User: The target is a UBC core domain-containing protein from Ascomycota: MSSIRNKRLAKELKTISTQSHRGISVSAPSLEEILVVLEISDNPLYGDRYTLRMRVPAQYPIESPETQFIVTAGSPRVPLHPHVYSNGHICLDILYSGWSPVHGIMSLALSIQSMLAGNTLAQRPPDDEQYSGRVGAQSSKKTQFVFHDDTV
The starting design is a 66-residue minibinder: MGREEYRREINGVFDALIPAIPDYRDAWKRFRRKSLRRLAEAPEEEVERVGEAILRELAVVIELHQ

Co-folded model of the target and the binder:
């Protein structure tokens, strides 16, 4: 059924296993779930390990992975960022309208690492409380974000 | 190559791919719609860049099918 997805992921995981990326560790408990541990070396706001969960849909890579931060024993909190909700949802266009099949697991990880590395504002999105209460455990692909980079 | 020429080429690739990979039919239809909108909305000076980007994205999936 998902031979394109599986073939793409196998190639990606092989490449990832042979090429190291600073502060990015990838594990694949299954072909449907990828875990990425991020470390941010040059930003004092982000001294923890942060874990991304990527759920890979059957139509990957035409469709993007469902990606959010999760809390684990080794990653005790969701990073504080104006585009990261307290429930772990990430308001970043590469996950949605900016997705294309040329992107993959590592490019998403690098984009999110870069988003954290470049940030100077230790705050949540302005609508965090309303968003997190409204959506609960709902998939980030089923929610509507306000992209806060478009300030006047 | 102009906007109409890119539209024809991109549609030709989608027309060949959709029946070849029927399990992805809905995802392909969404991808086609998104791609054609990107091309239609591109400013005239960006048409070549956008058209080539879409063809490159399609080539990635074609390679995986092989």
């Amino acid at each position: 059924m998902s031979s394109i997805r599986n073939k793409r992921l196998a190639k990606e995981l092989k490449t990832i296993s042979t090429q190291s990326h600073r502060g990015i560790s990838v594990s694949a408990p299954s072909l449907e779930e990828i875990l990425v541990v991020l470390e941010i070396s040059d930003n004092p706001l982000y001294g923890d390990r942060y874990t991304l969960r990527m759920r890979v849909p059957a139509q990957y890579p035409i469709e993007s992975p469902e990606t959010q931060f999760i809390v684990t024993a080794g990653s005790p909190r969701v990073p504080l960022h104006p585009h990261v909700y307290s429930n772990g949802h990430i308001c970043l266009d590469i996950l949605y309208s900016g997705w294309s099949p040329v992107h993959g697991i590592m490019s998403l990880a690098l984009s999110i690492q870069s988003m954290l590395a470049g940030n100077t504002l230790a705050q949540r999105p302005p609508d965090d409380e309303q968003y997190s209460g409204r959506v609960g455990a709902q998939s980030s692909k089923k929610t509507q974000f306000v992209f806060h980079d478009d300030t006047v | 190559m102009g906007r109409e020429e890119y539209r024809r080429e991109i549609n030709g690739v989608f027309d060949a791919l959709i029946p070849a990979i029927p399990d992805y039919r809905d995802a392909w239809k969404r991808f086609r719609r998104k791609s054609l909108r990107r091309l239609a909305e591109a400013p005239e000076e960006e048409v070549e860049r956008v058209g080539e980007a879409i063809l490159r994205e399609l080539a990635v999936v074609i390679e995986l099918h092989q």
Where do they meet?

Reply: The site combines the target's helical Ile4, Arg5, Lys7 and Arg8 with two loop stretches, Ala58 to Glu63 and Tyr96 to Val102. The binder covers it with its second and third helices and the loop carrying Tyr24. All structures and binding effects here are computational predictions, not experimental measurements.

User: What does the first trial, H65Y, do?

Reply: Predicted affinity is essentially unchanged. In helix 3, histidine only grazes target Lys7, while tyrosine rests against target Ile4. That gain may be offset, since binder Ile21 and Tyr24 lose contacts.

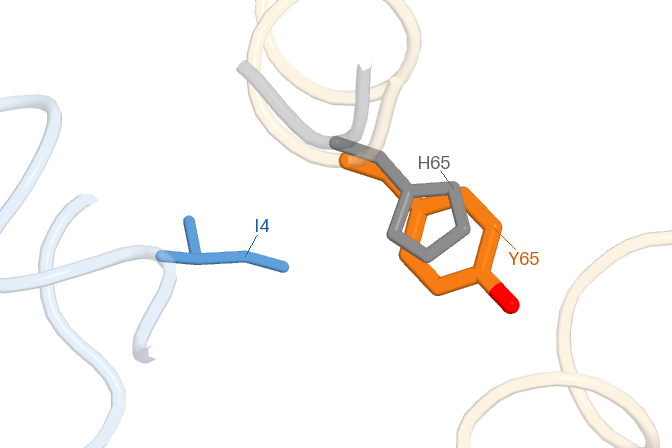
H65Y beside target Ile4, with the old side chain gray, the new one orange and target residues blue. Here and below, any dashes link polar atoms that lie close in one sampled model; the text follows the consensus of the predictions, so the two can differ.

User: What about E9I, H65Y and Q66L together?

Reply: The calculation has no real preference, so the parent stays. Tyr65 again reaches target Ile4, position 9 in helix 1 makes no lasting target contact, and terminal residue 66 only brushes target Lys7 either way.

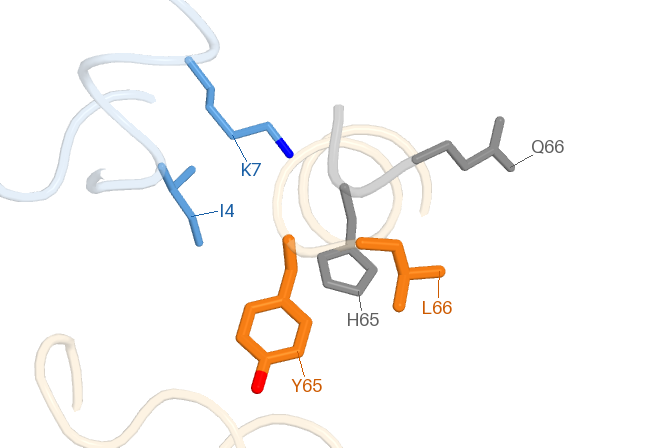
H65Y and Q66L with target Ile4 and Lys7.

User: And D26E?

Reply: Predicted affinity holds level, and the parent is kept. Neither acidic side chain at this helix 2 position steadily engages the target, although binder His65 now meets target Ile4.

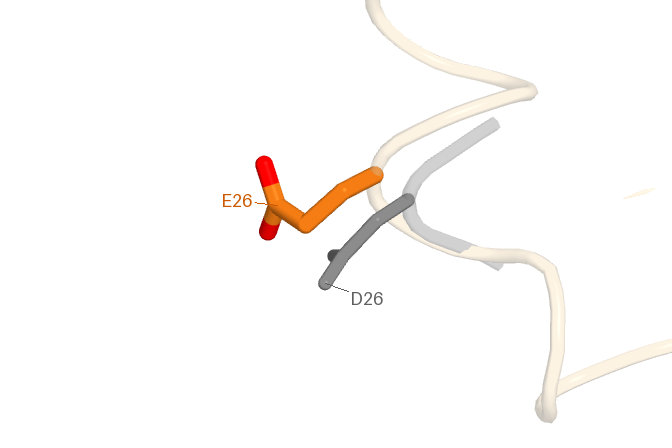
D26E, with no target residue close enough to draw.

User: How does F31Q fare?

Reply: It is disfavored by the calculation. Phe31 in helix 2 covers target Ile62 and Pro101, whereas the glutamine variant cannot be placed reliably. A polar amide is probably a poor substitute for a ring on that hydrophobic patch.

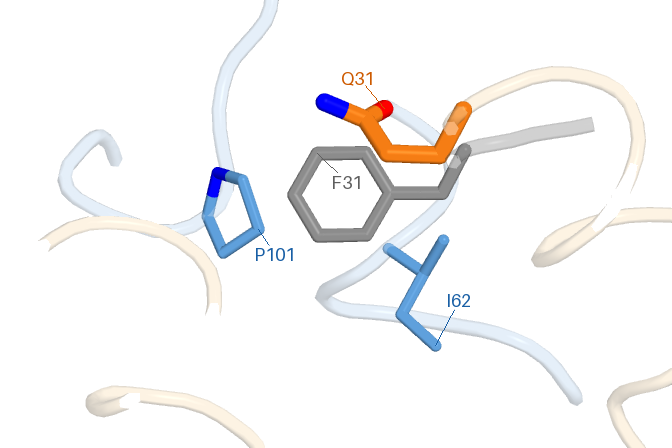
F31Q with target Ile62 and Pro101.

User: What happens with F31Y, E48R and H65Y?

Reply: Predicted affinity rises, making this the new parent. Tyr31 keeps an aromatic ring on target Ile62 and Pro101, and position 48 has no steady target contact. Tyr65 meets target Ile4, while binder Ile21 and Tyr24 lose it, and Tyr24 drops its hydrogen bond to target Arg5. H65Y alone is neutral, which points toward the other substitutions, but neither is isolated.

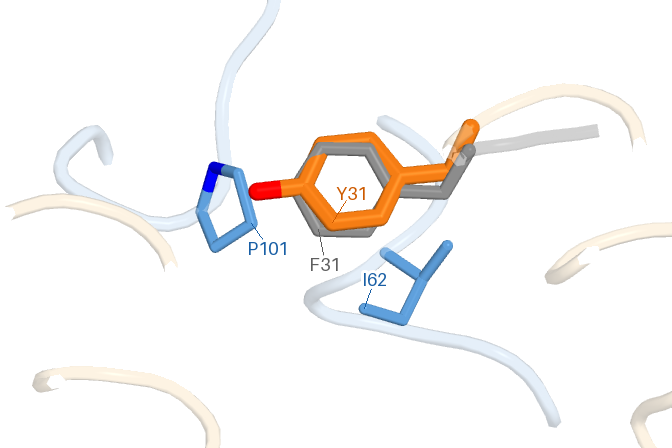
F31Y with target Ile62 and Pro101.

User: And A16Y, D26E and Q66L on that parent?

Reply: The combination is strongly disfavored by the calculation, and its binding arrangement is uncertain. In the parent, Ala16 and Asp26 lack steady target contacts and Gln66 only skims target Lys7, so the contacts offer no explanation.

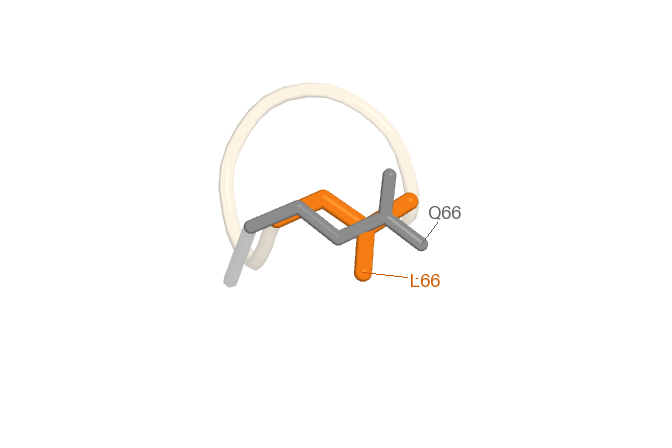
Q66L, with no target residue near enough to show.

User: What about Q66L alone?

Reply: Predicted affinity falls sharply, with no dependable placement. This substitution could therefore account for the previous result. Its slight contact with target Lys7 does not explain why, especially as Leu66 is tolerated in the second trial, in a different background.

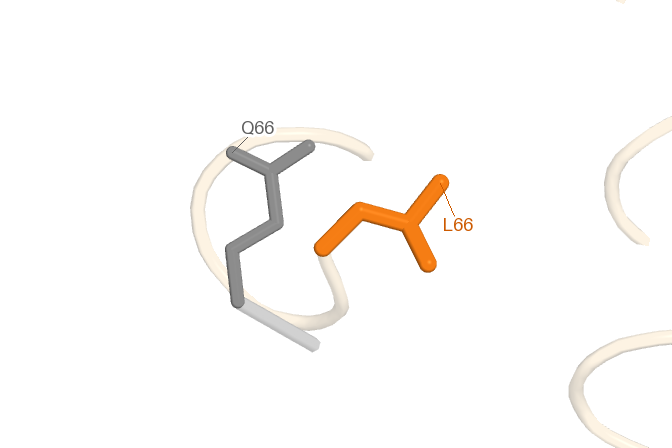
Q66L, without any target residue in drawing range.

User: How about Y31K, K34E and E57A?

Reply: The calculation strongly disfavors them and cannot settle on a complex. They remove the ring on target Ile62 and Pro101, the lysine that hydrogen-bonds to the backbone of target Ser97 and Trp99, and the glutamate lying against target Ser100 and Val102. Any of these losses could matter.

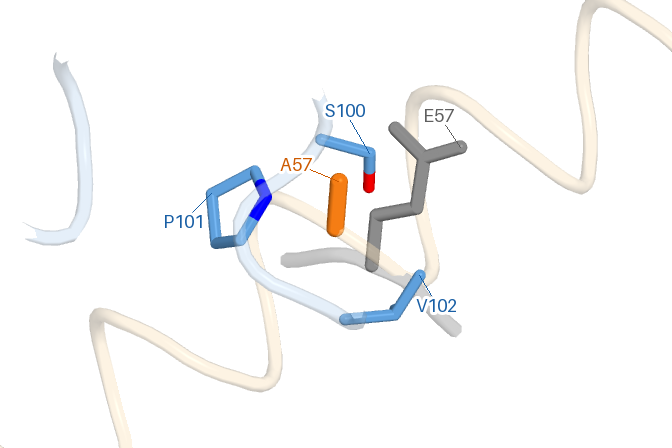
E57A with target Ser100, Pro101 and Val102.

User: What does W28L do?

Reply: Predicted affinity rises greatly, and this becomes the parent. Leucine in helix 2 touches target Ile62, as tryptophan does. Binder Tyr65 loosens from target Ile4, but Tyr24 regains that contact and hydrogen-bonds to the backbone of target Arg5 and Tyr60. The smaller side chain may let the Tyr24 loop seat better.

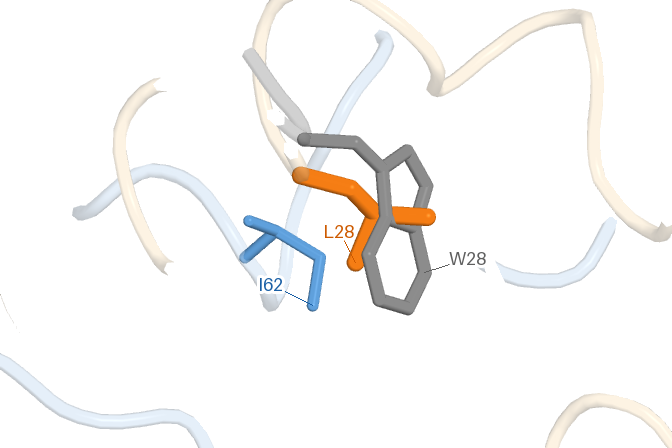
W28L beside target Ile62.

User: And K34Q, E57Q and V61L?

Reply: A large fall in predicted affinity follows. Gln34 loses the lysine's hydrogen bonds to the backbone of target Tyr96, Ser97 and Trp99, perhaps because it is shorter and uncharged. Gln57 and Leu61 retain their predecessors' contacts, while binder Tyr24 stops packing against target Tyr60. The lost bonds are a plausible cause, though K34Q is not isolated.

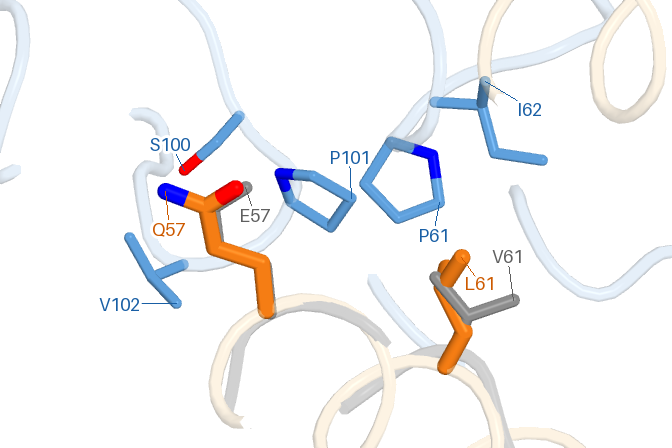
E57Q and V61L with target Pro61, Ile62, Ser100, Pro101 and Val102.

User: What about L28Y?

Reply: It is heavily disfavored by the calculation. Tyrosine still touches target Ile62, and binder Lys34, Val60 and Tyr65 gain contacts, but Tyr24 loses its packing against target Tyr60. Taken with tryptophan, this suggests that a bulky ring at 28 hinders the neighboring loop.

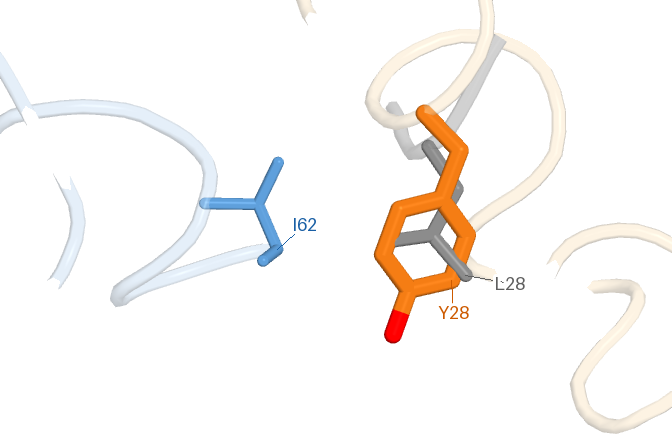
L28Y beside target Ile62.

User: How do Y24N, A27I and V61I fare?

Reply: Predicted affinity falls steeply. Tyr24 nestles among target Ile4, Gln59, Tyr60 and Ile62 and bonds to the backbone of Arg5, Ala58 and Tyr60. The short asparagine makes only glancing contacts. Both isoleucines preserve existing contacts, while binder Lys34 and Glu57 lose some. Losing the tyrosine is the likeliest cause, but it does not change alone.

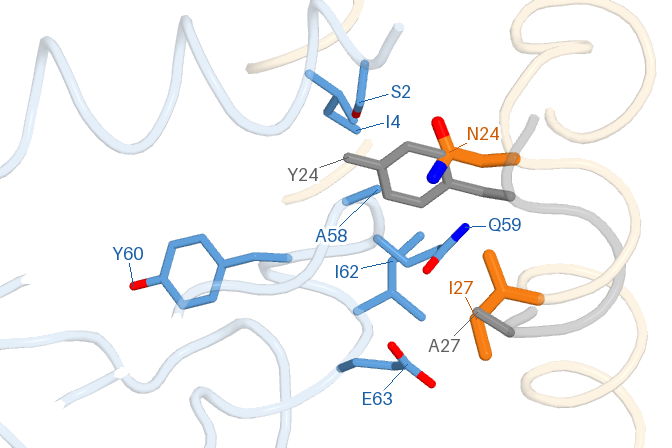
Y24N and A27I with target Ser2, Ile4, Ala58, Gln59, Tyr60, Ile62 and Glu63.

User: And A27E, Y31F and E57S?

Reply: These are strongly disfavored by the calculation, leaving the binder's position unresolved. Ala27 fits against target Gln59, Ile62 and Glu63, where glutamate might bring crowding and charge repulsion. Position 31 also loses its hydroxyl, and Ser57 offers less surface to target Ser100 and Val102. Their effects cannot be separated.

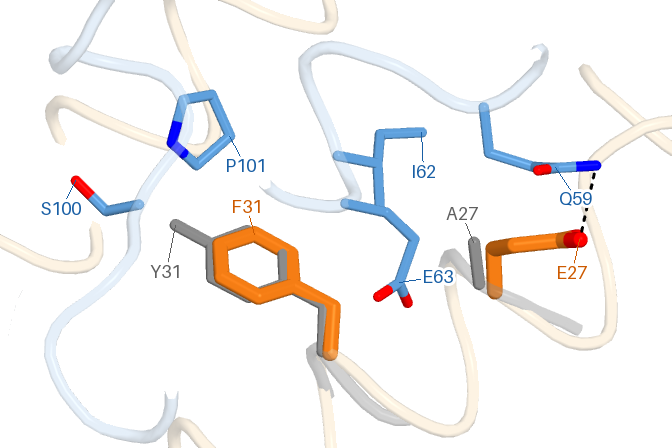
A27E and Y31F with target Gln59, Ile62, Glu63, Ser100 and Pro101.

User: What about V61I, E63K and Y65W?

Reply: Predicted affinity falls. Binder Ile61 keeps valine's contacts with target Ile62 and Pro101, binder position 63 still has no steady partner, and Trp65 grazes target Ile4 as tyrosine does. These contacts do not account for the decline.

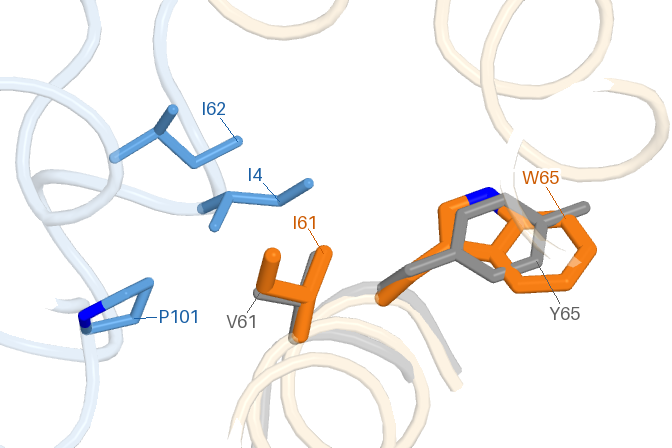
V61I and Y65W with target Ile4, Ile62 and Pro101.

User: And L28M, E57R and E63L?

Reply: The calculation disfavors them by a wide margin. Met28 still meets target Ile62, Arg57 meets target Ser100 and Val102, and Leu63 makes no lasting contact. New hydrogen bonds link binder Asp23 and Ala27 to target Gln59, and binder Arg38 to target Ser97, but Tyr24 loses its bond to target Ala58. Extra bonds need not raise predicted affinity, and no single cause is clear.

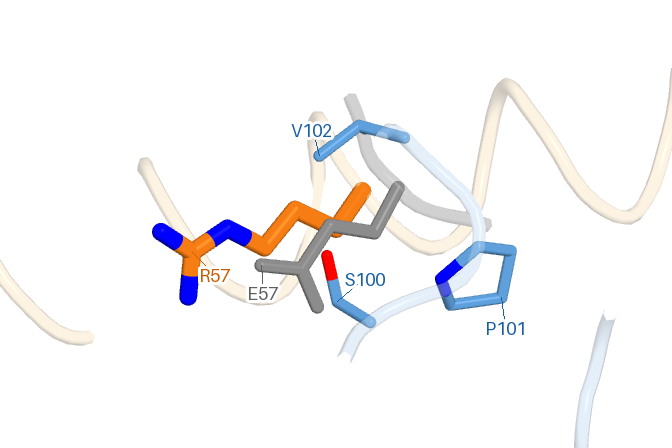
E57R with target Ser100, Pro101 and Val102.

User: What happens with E57L, E63D and L64H?

Reply: Predicted affinity falls a long way, and no trustworthy arrangement emerges. Leu64 in helix 3 lies against target Ile4, Arg8 and Pro61, which may suit polar histidine poorly. Replacing Glu57 beside target Ser100 and Val102 could also contribute, as could the change at binder position 63, though it has no steady target contact in the parent.

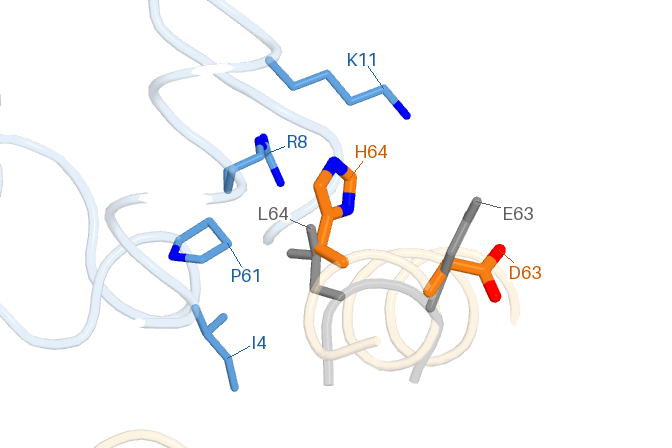
L64H and E63D laid onto the parent's pose, with target Ile4, Arg8, Lys11 and Pro61.

User: Which design is best overall?

Reply: The one carrying W28L, F31Y, E48R and H65Y. Its predicted affinity is far above the start's, and its interface is confidently modelled. Its sequence is: MGREEYRREINGVFDALIPAIPDYRDALKRYRRKSLRRLAEAPEEEVRRVGEAILRELAVVIELYQ

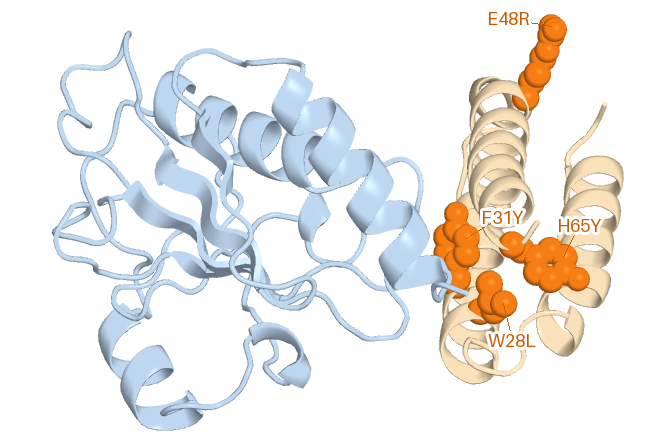
The final complex, with the target pale blue, the binder pale orange and side chains differing from the start as orange spheres.

User: What does this target want from a binder?

Reply: The predictions favor hydrophobic cover over target Ile62 and Pro101: a compact leucine at binder position 28, an aromatic ring at 31, and valines at 60 and 61. Binder Ile21 and Leu64 cover target Ile4. Around that core, the favored design has Tyr24 both packing and bonding to the target backbone, Lys34 reaching the backbone of the target's Tyr96 loop, and Arg30 forming a salt bridge with target Glu63. It also keeps a small Ala27 and Glu57, though the evidence for 24, 27, 34, 57, 61 and 64 comes from combined substitutions, and 21, 30 and 60 are never varied.

The predictions argue against bulky rings at 28, glutamine at 31, leucine at 66 once Tyr31 and Arg48 are present, and changes that strip away the hydrogen bonds of Tyr24 or Lys34.